The target is a bacterial HxlR family transcriptional regulator.

Target sequence: MTDPSTFRSHCPTNYALEHFGDRWTLLIIRDLLFLEKQYFREFLSGEEAISTNILSDRLKKMEKDGLIAHRSDPADARRQVYLLTDKGIDLARIMVEINRWSAKHDPFTDVPPDYARRVEEDFESVIAQAVARARAKL

Starting nanobody, numbered sequentially along the chain: QVQLVESGGGLVRTGGSLRLSCAASGSTFSSKQMKWYRQAPGLQREWIATIKSSGRVFYASSVEGRFTGSRENEETVYLYLNNLEPEDTAVYYCEVTFSGGFVKYWGQGTQVTVSS

Predicted structure:
């Protein structure tokens, strides 16, 4: 857990920026929540092309901040898996809201019309499904 | 609407090889990454490989060196399975995702059976 005394302020907006105000942390949250990625190699495969060094640094920081944890893979004890903590899972609603905002304002969005309609018509269900999938991995 | 069809599965002896293919309606692979998964009865799905839009391929450690993924064109990707073992027996699926995983399409799967 990051020492709160090192934060620039305890304004709720700044608290969020201290956790995910960079270009990578929310993409890793996306990968864990929606792409169901769990392995280091999977995170490296993203289209945004995160480097090994940045990914390693971000995973360590996210774990220190209490957003994620890691453990031995139940299917193969030689491998490690990453998973969201309850604090990290609480970001699910925020992630869906960010996607809604982005889809509304980006004329080049890759959001299919079917998905955009589902989010507008069944917003709470989209969030609940993401939360349930993430909790099932705990 | 995107539809994916996997093919190329079958029965093969230990040490054998197969080529799986995934064909898409609507040319979804040229700008999107695609994943191969497999699932044996009673087990969870296992990630096998990710083929990026650039054509680069990332592999699970369990198959690295034995399996090779490639992108043939905008509508077709392959997974070459070499040195097959009985534990590779599974239904193999391809999957494409949009919007960072919020929208997923996958096919019916193709059965690979490896006999001893």
């Amino acid at each position: 857990m990051t020492d709160p005394s090192t934060f620039r302020s305890h304004c709720p907006t700044n608290y969020a920026l201290e956790h995910f105000g960079d270009r990578w942390t929310l993409l890793i949250i996306r990968d864990l929540l929606f792409l169901e990625k769990q392995y280091f190699r999977e995170f490296l495969s993203g289209e945004e092309a995160i480097s090994t060094n940045i990914l390693s640094d971000r995973l360590k920081k996210m774990e220190k901040d209490g957003l994620i944890a890691h453990r031995s893979d139940p299917a193969d004890a030689r491998r490690q898996v990453y998973l969201l903590t309850d604090k990290g899972i609480d970001l699910a609603r925020i992630m869906v809201e960010i996607n809604r905002w982005s889809a509304k304002h980006d004329p080049f969005t890759d959001v299919p019309p079917d998905y955009a309609r589902r989010v507008e018509e069944d917003f709470e269900s989209v969030i609940a499904q993401a939360v349930a999938r993430a909790r099932a991995k705990l | 609407q995107v539809q994916l069809v996997e093919s190329g599965g079958g029965l093969v002896r230990t040490g054998g090889s197969l080529r799986l293919s995934c064909a898409a309606s609507g040319s979804t692979f040229s700008s999107k990454q695609m994943k191969w998964y497999r699932q044996a009865p009673g087990l969870q799905r296992e990630w096998i490989a990710t083929i990026k839009s650039s054509g680069r391929v990332f592999y699970a450690s369990s198959v690295e060196g034995r399996f090779t993924g490639s992108r043939e064109n905008e509508e077709t990707v392959y997974l070459y399975l070499n040195n097959l073992e009985p534990e590779d027996t599974a239904v193999y699926y391809c999957e494409v995702t949009f919007s960072g995983g919020f929208v997923k399409y996958w096919g019916q799967g193709t059965q690979v059976t490896v006999s001893s």

Structures and changes in binding are all computational predictions, and none has been checked by experiment.

What does F58N do in the nanobody's CDR2?

Result: The candidate underperforms in silico. F58 rests against the target's L44 and S45, whereas the asparagine version cannot be placed reliably on the target. A small polar amide is probably a poor substitute for a ring that covers a leucine.

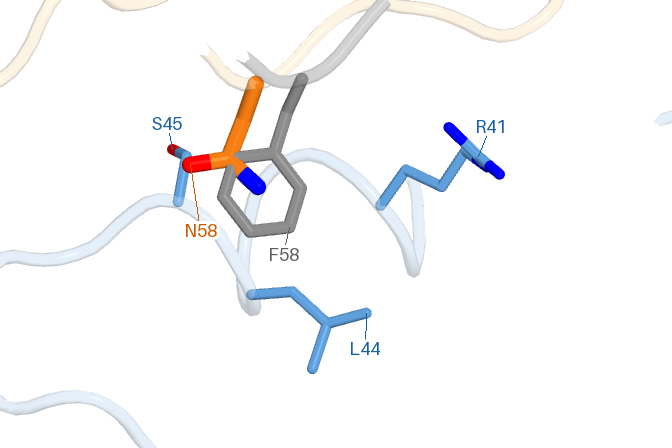
F58N near target R41, L44 and S45, with the old side chain gray, the new one orange and target residues blue. In every panel, a dashed line is a polar contact in that particular model; the discussion ignores those that don't recur across predictions.

How does K32S+F98M+F102W, spanning CDR1 and CDR3, compare with the parent sequence?

Result: Predicted affinity is much lower. In the parent, K32 forms a salt bridge with target D110, F98 lies against P112, and F102 contacts the target's F34, N99 and Y115. The candidate removes a charge and reshapes both aromatic residues. No dependable binding mode emerges, and the blame cannot be assigned to one mutation.

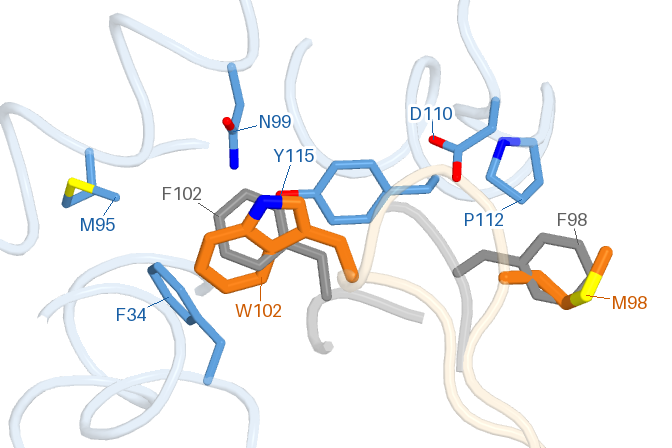
F102W and F98M laid onto the parent's pose, near target F34, N99, P112 and Y115.

What if CDR3 takes on a negative charge through G101D?

Result: This is expected to hurt. G101 only grazes target F34 and L35, and with aspartate the placement becomes uncertain. A carboxylate may be unwelcome beside these hydrophobic residues, or the loop may need glycine's flexibility.

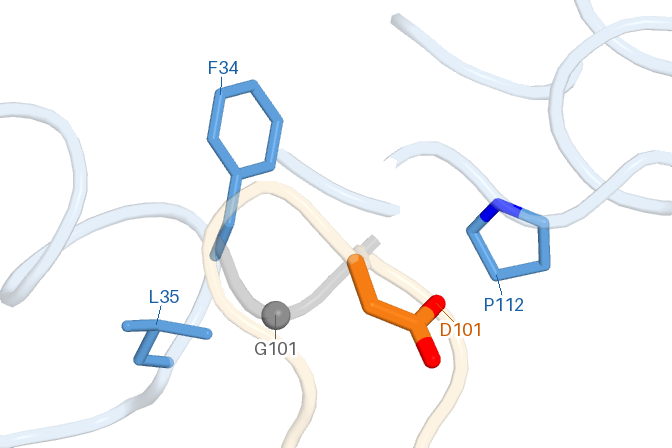
G101D beside target F34, L35 and P112.

Does it matter if Q33N shortens a CDR1 side chain by one carbon?

Result: Q33N is expected to enhance affinity. Like glutamine, N33 sits against target E47 and hydrogen bonds to it through the nanobody's backbone, but it also bonds to the backbone of target S45. Elsewhere, the nanobody's K32 gains a salt bridge with E47, and F102 reaches target V126. The shorter amide seems to fit this target loop more closely. Q33N joins the parent sequence.

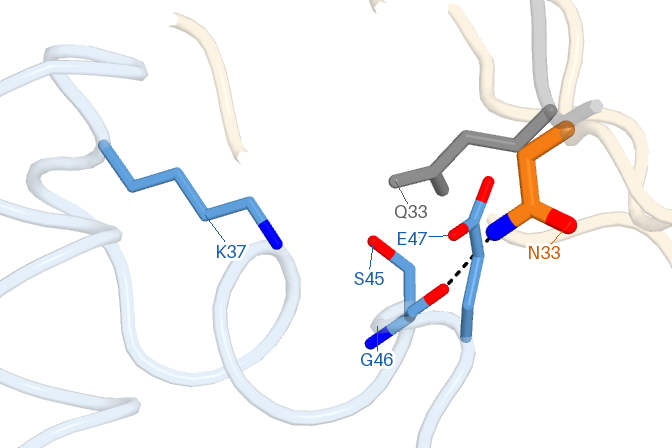
Q33N with target K37, S45, G46 and E47.

What comes of K32L+N33F+F98L in CDR1 and CDR3?

Result: The candidate underperforms badly in silico, with no trustworthy pose. Leucine cannot reproduce K32's salt bridges to target E47 and D110, and phenylalanine lacks the amide that bonds to S45. The F98 ring, which lies on target D110 and P112, is gone too. Any of these could contribute.

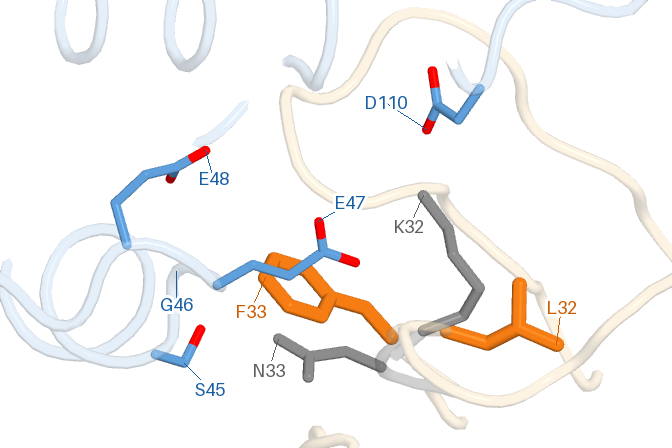
K32L and N33F laid onto the parent's pose, near target S45, E47 and D110.

How does a positive charge fare in CDR3, with G101R?

Result: Predicted affinity falls sharply. The glycine's faint contact with target F34 and L35 gives way to an unresolved binding mode. Since both charges fare poorly here, limited room or a need for flexibility is a likelier cause than the sign of the charge.

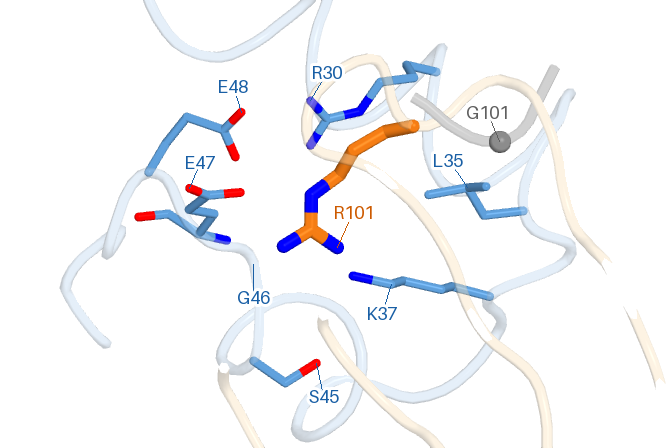
G101R with target residues including R30, L35, K37 and E47.

Are lysine and arginine interchangeable in CDR1, as in K32R?

Result: The swap is expected to reduce affinity greatly. R32 keeps the salt bridge with target D110 but loses the one with E47, and the nanobody's V103 slips off target P112. The broader guanidinium group may shift the fit, though these changes only partly explain so large a drop.

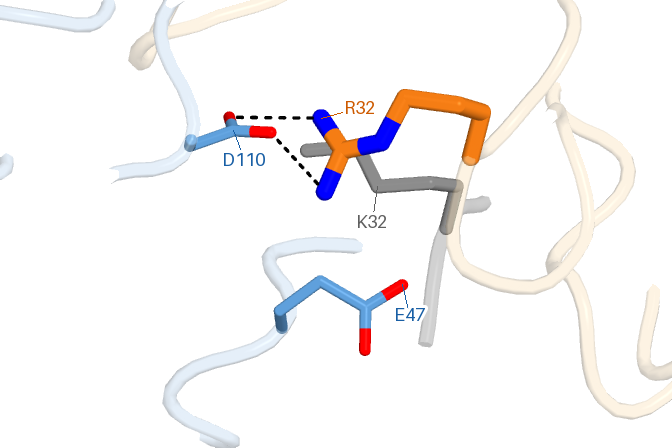
K32R with target E47 and D110.

What happens with F98R in CDR3?

Result: It is expected to hurt considerably. F98 lies against target D110 and P112, and although arginine could in principle pair with the aspartate, the model finds no convincing arrangement. Aromatic rings stack well on proline, which may matter more here than charge.

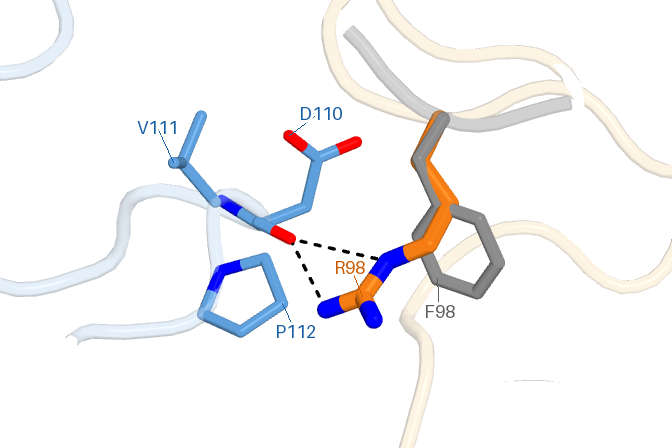
F98R near target D110, V111 and P112.

What about adding a ring to CDR3 with G100Y?

Result: Predicted affinity is far lower. G100 brushes target R30, F34 and L35, while the tyrosine candidate has no well-defined position. Light contact need not mean spare room, and this glycine may let the loop turn close to the target.

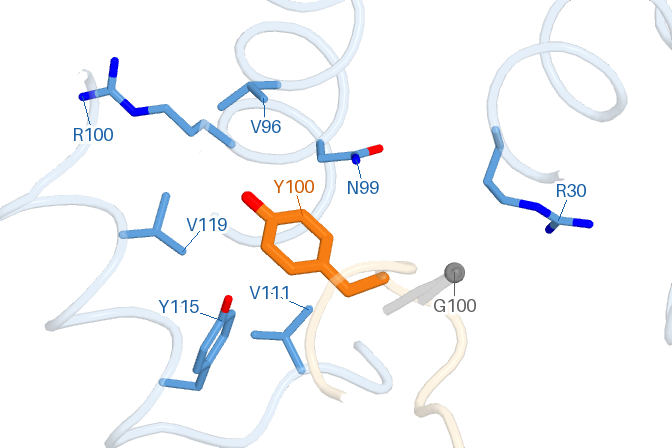
G100Y among target residues including R30, V96, N99 and Y115.

How does K104F, toward the end of CDR3, affect the design?

Result: It underperforms by a wide margin in silico. K104 hydrogen bonds to the backbone of target F34 and forms a salt bridge with E36. A phenyl ring can do neither, which plausibly explains why the candidate cannot be docked with any certainty.

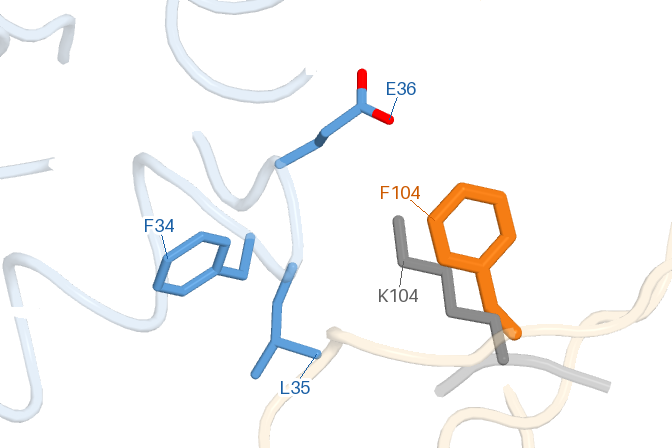
K104F beside target F34, L35 and E36.

Where does N33K+G101L+F102Y leave the design?

Result: Together these are expected to reduce affinity severely, and the pose is uncertain. Lysine replaces the short amide at target S45 and E47, and leucine adds bulk near F34 and L35. Tyrosine brings a hydroxyl to where F102 nestles among target F34, V96, N99, Y115 and V126. Their separate effects cannot be untangled.

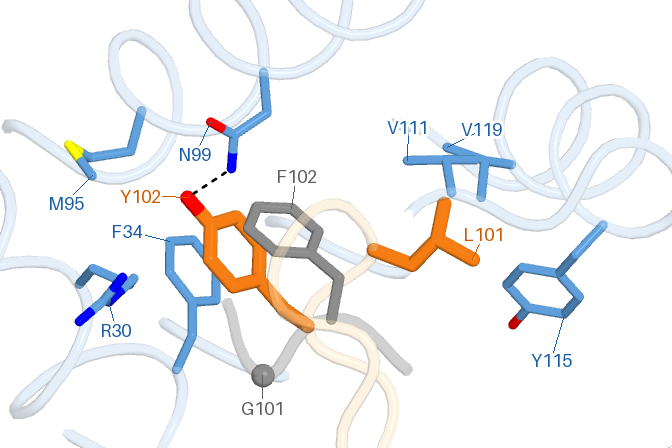
F102Y and G101L near target residues including F34, M95, N99 and Y115.

What follows from trimming a CDR3 side chain with T97A?

Result: The candidate outperforms the parent in silico. T97 presses against target L35, which alanine scarcely reaches, but the backbone of the nanobody's S99 gains a hydrogen bond to the target's N99. Removing the branched side chain may let the loop settle differently. T97A is carried forward.

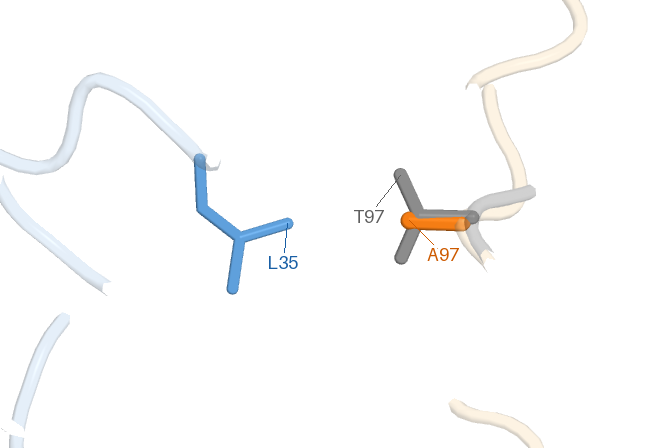
T97A next to target L35.

How does Y59N+F102D+V103L, across CDR2 and CDR3, perform?

Result: Predicted affinity is lower. N59 retains the backbone hydrogen bond to target R41, and L103 still lies on P112 and Y115. D102 keeps contact with target F34 and Y115, including a backbone bond to the latter, but no longer covers V96 or N99. The nanobody also loses N33's packing against E47 and the bond from S99 to target N99. A carboxylate in a largely hydrophobic site is a reasonable suspect, though it is not tested alone.

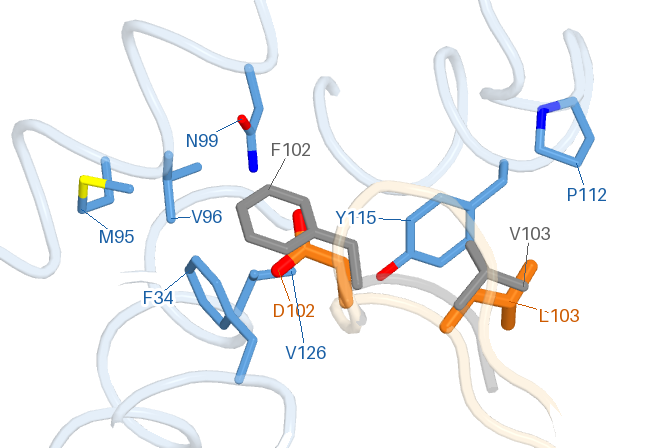
F102D and V103L near target residues including F34, V96, P112 and Y115.

What is the effect of S31W+K52R+S99A, with a mutation in each CDR?

Result: This combination is expected to help. W31, like the serine before it, hardly meets target E47. Where K52 bonds only to the backbone of target G46, R52 bonds to the backbone of L44, S45 and G46 and lies against S45, E47 and A49. Arginine's spread of donors suits such a run of carbonyls. A99 keeps the backbone bond to target D110, loses the one to N99 and gains contact with V111.

Nearby, the nanobody's S53 now hydrogen bonds to E47, while K32 gives up its salt bridge to that residue. The arginine shows the largest change in contacts, but the gain belongs to the set, and all three mutations enter the parent sequence.

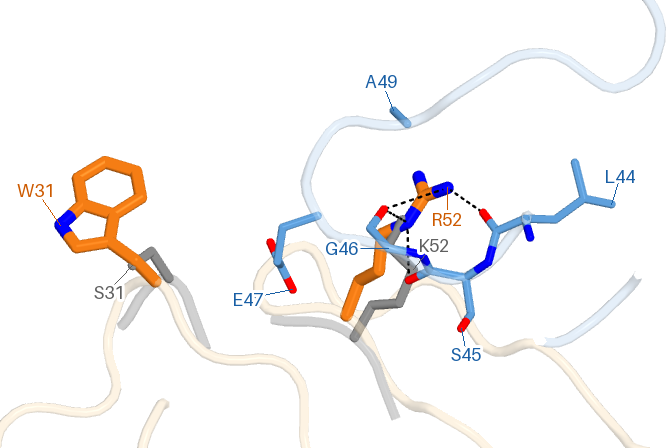
K52R and S31W with target L44, S45, G46, E47 and A49.

How does G101D behave in this updated parent?

Result: It is expected to reduce affinity substantially. This time the aspartate can be placed, and it leans on target L35, which glycine only skims. The added contact puts a charge against a hydrophobic side chain, and that cost, or the loss of glycine's flexibility, may outweigh any packing benefit.

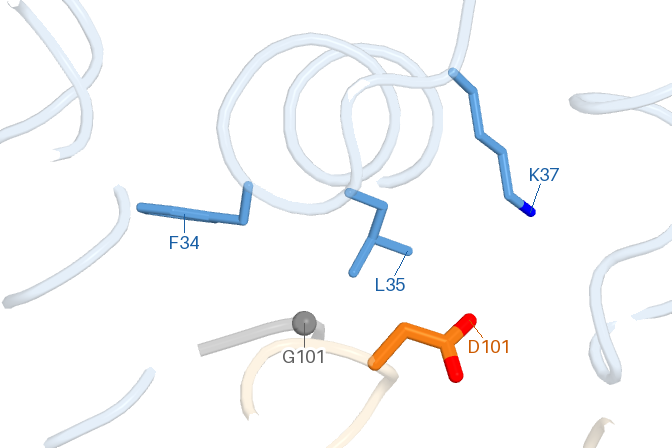
G101D with target F34, L35 and K37.

What does removing a hydroxyl from CDR2 with Y59F do?

Result: Predicted affinity is essentially unchanged. Both residues hydrogen bond to target R41 through their own backbone, so the hydroxyl appears dispensable. The parent keeps Y59.

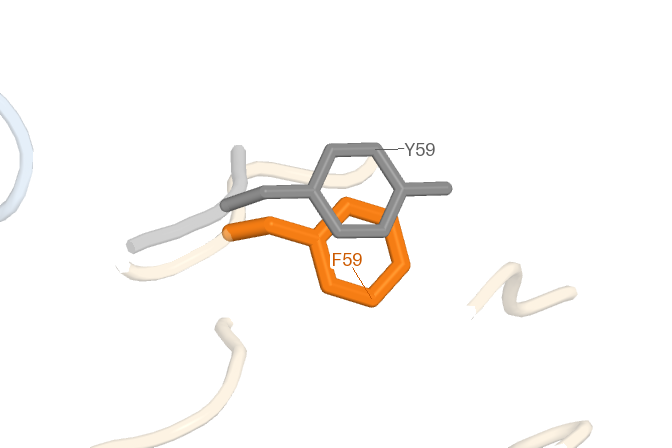
Y59F, with no target residue close enough to be drawn.

Can methionine stand in for phenylalanine in CDR2, as in F58M?

Result: The candidate strongly underperforms in silico. M58 still touches target L44 and S45, and the nanobody's A99 gains contact with Y115. However, R52 no longer rests on target E47, and S53 loses its hydrogen bonds there. Taken with F58N, this suggests that the rigid ring helps position CDR2 in a way that hydrophobicity alone cannot.

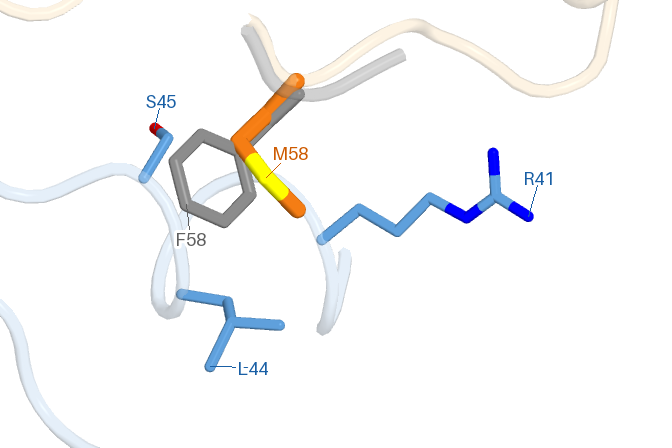
F58M near target R41, L44 and S45.

What does reversing a CDR2 charge with R52E bring?

Result: Predicted affinity drops steeply. The arginine's bonds to the backbone of target L44, S45 and G46 vanish, leaving glutamate at the fringe of S45 and G46. The nanobody's S53 again loses its bonds to E47, though A99 picks up target Y115. Glutamate cannot donate hydrogen bonds to carbonyls and is probably repelled by E47, so the parent keeps R52.

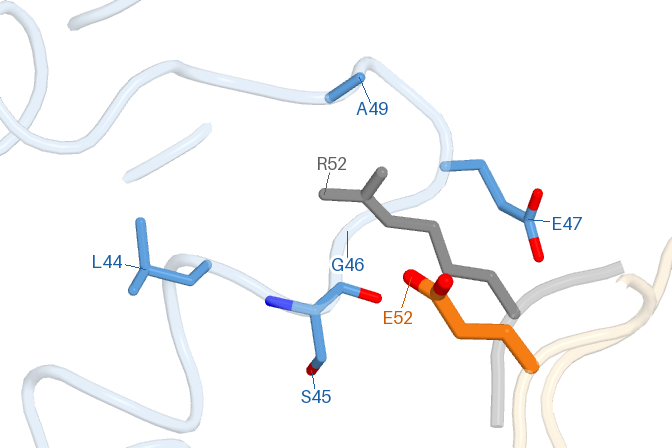
R52E with target L44, S45, G46, E47 and A49.

The best design overall carries S31W+Q33N+K52R+T97A+S99A. It far outperforms the starting nanobody in silico, and its interface is modelled with confidence.

Final sequence: QVQLVESGGGLVRTGGSLRLSCAASGSTFSWKNMKWYRQAPGLQREWIATIRSSGRVFYASSVEGRFTGSRENEETVYLYLNNLEPEDTAVYYCEVAFAGGFVKYWGQGTQVTVSS

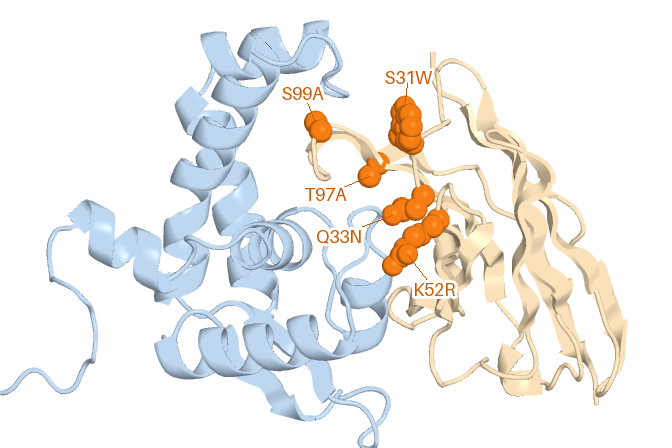
The final complex, with the target pale blue, the nanobody pale orange and the side chains that differ from the start shown as orange spheres.

What, then, does this target want from a binder? Along the target's L44 to A49, the predictions favor hydrogen bonding backed by an aromatic ring: a short amide at nanobody position 33, arginine at 52, serine at 53 and phenylalanine at 58. They also favor lysines at 32 and 104, paired with target D110 and E36. At target R41, the modelled interface relies on the nanobody's W47, a salt bridge from E64 and the backbone of position 59, where tyrosine and phenylalanine serve about equally.

In CDR3, the predictions favor F98 against target P112 and F102 in the site lined by F34, V96 and Y115, with V103 alongside, although 102 and 103 are varied only in combinations. Around them, small residues are preferred: alanine at 97 and glycine at 100 and 101. The changes to avoid are bulk or charge at those glycines, an acid at 52, and loss of the rings at 58 and 98 or the lysines at 32 and 104. Even a conservative swap such as K32R or F58M can carry a large predicted cost.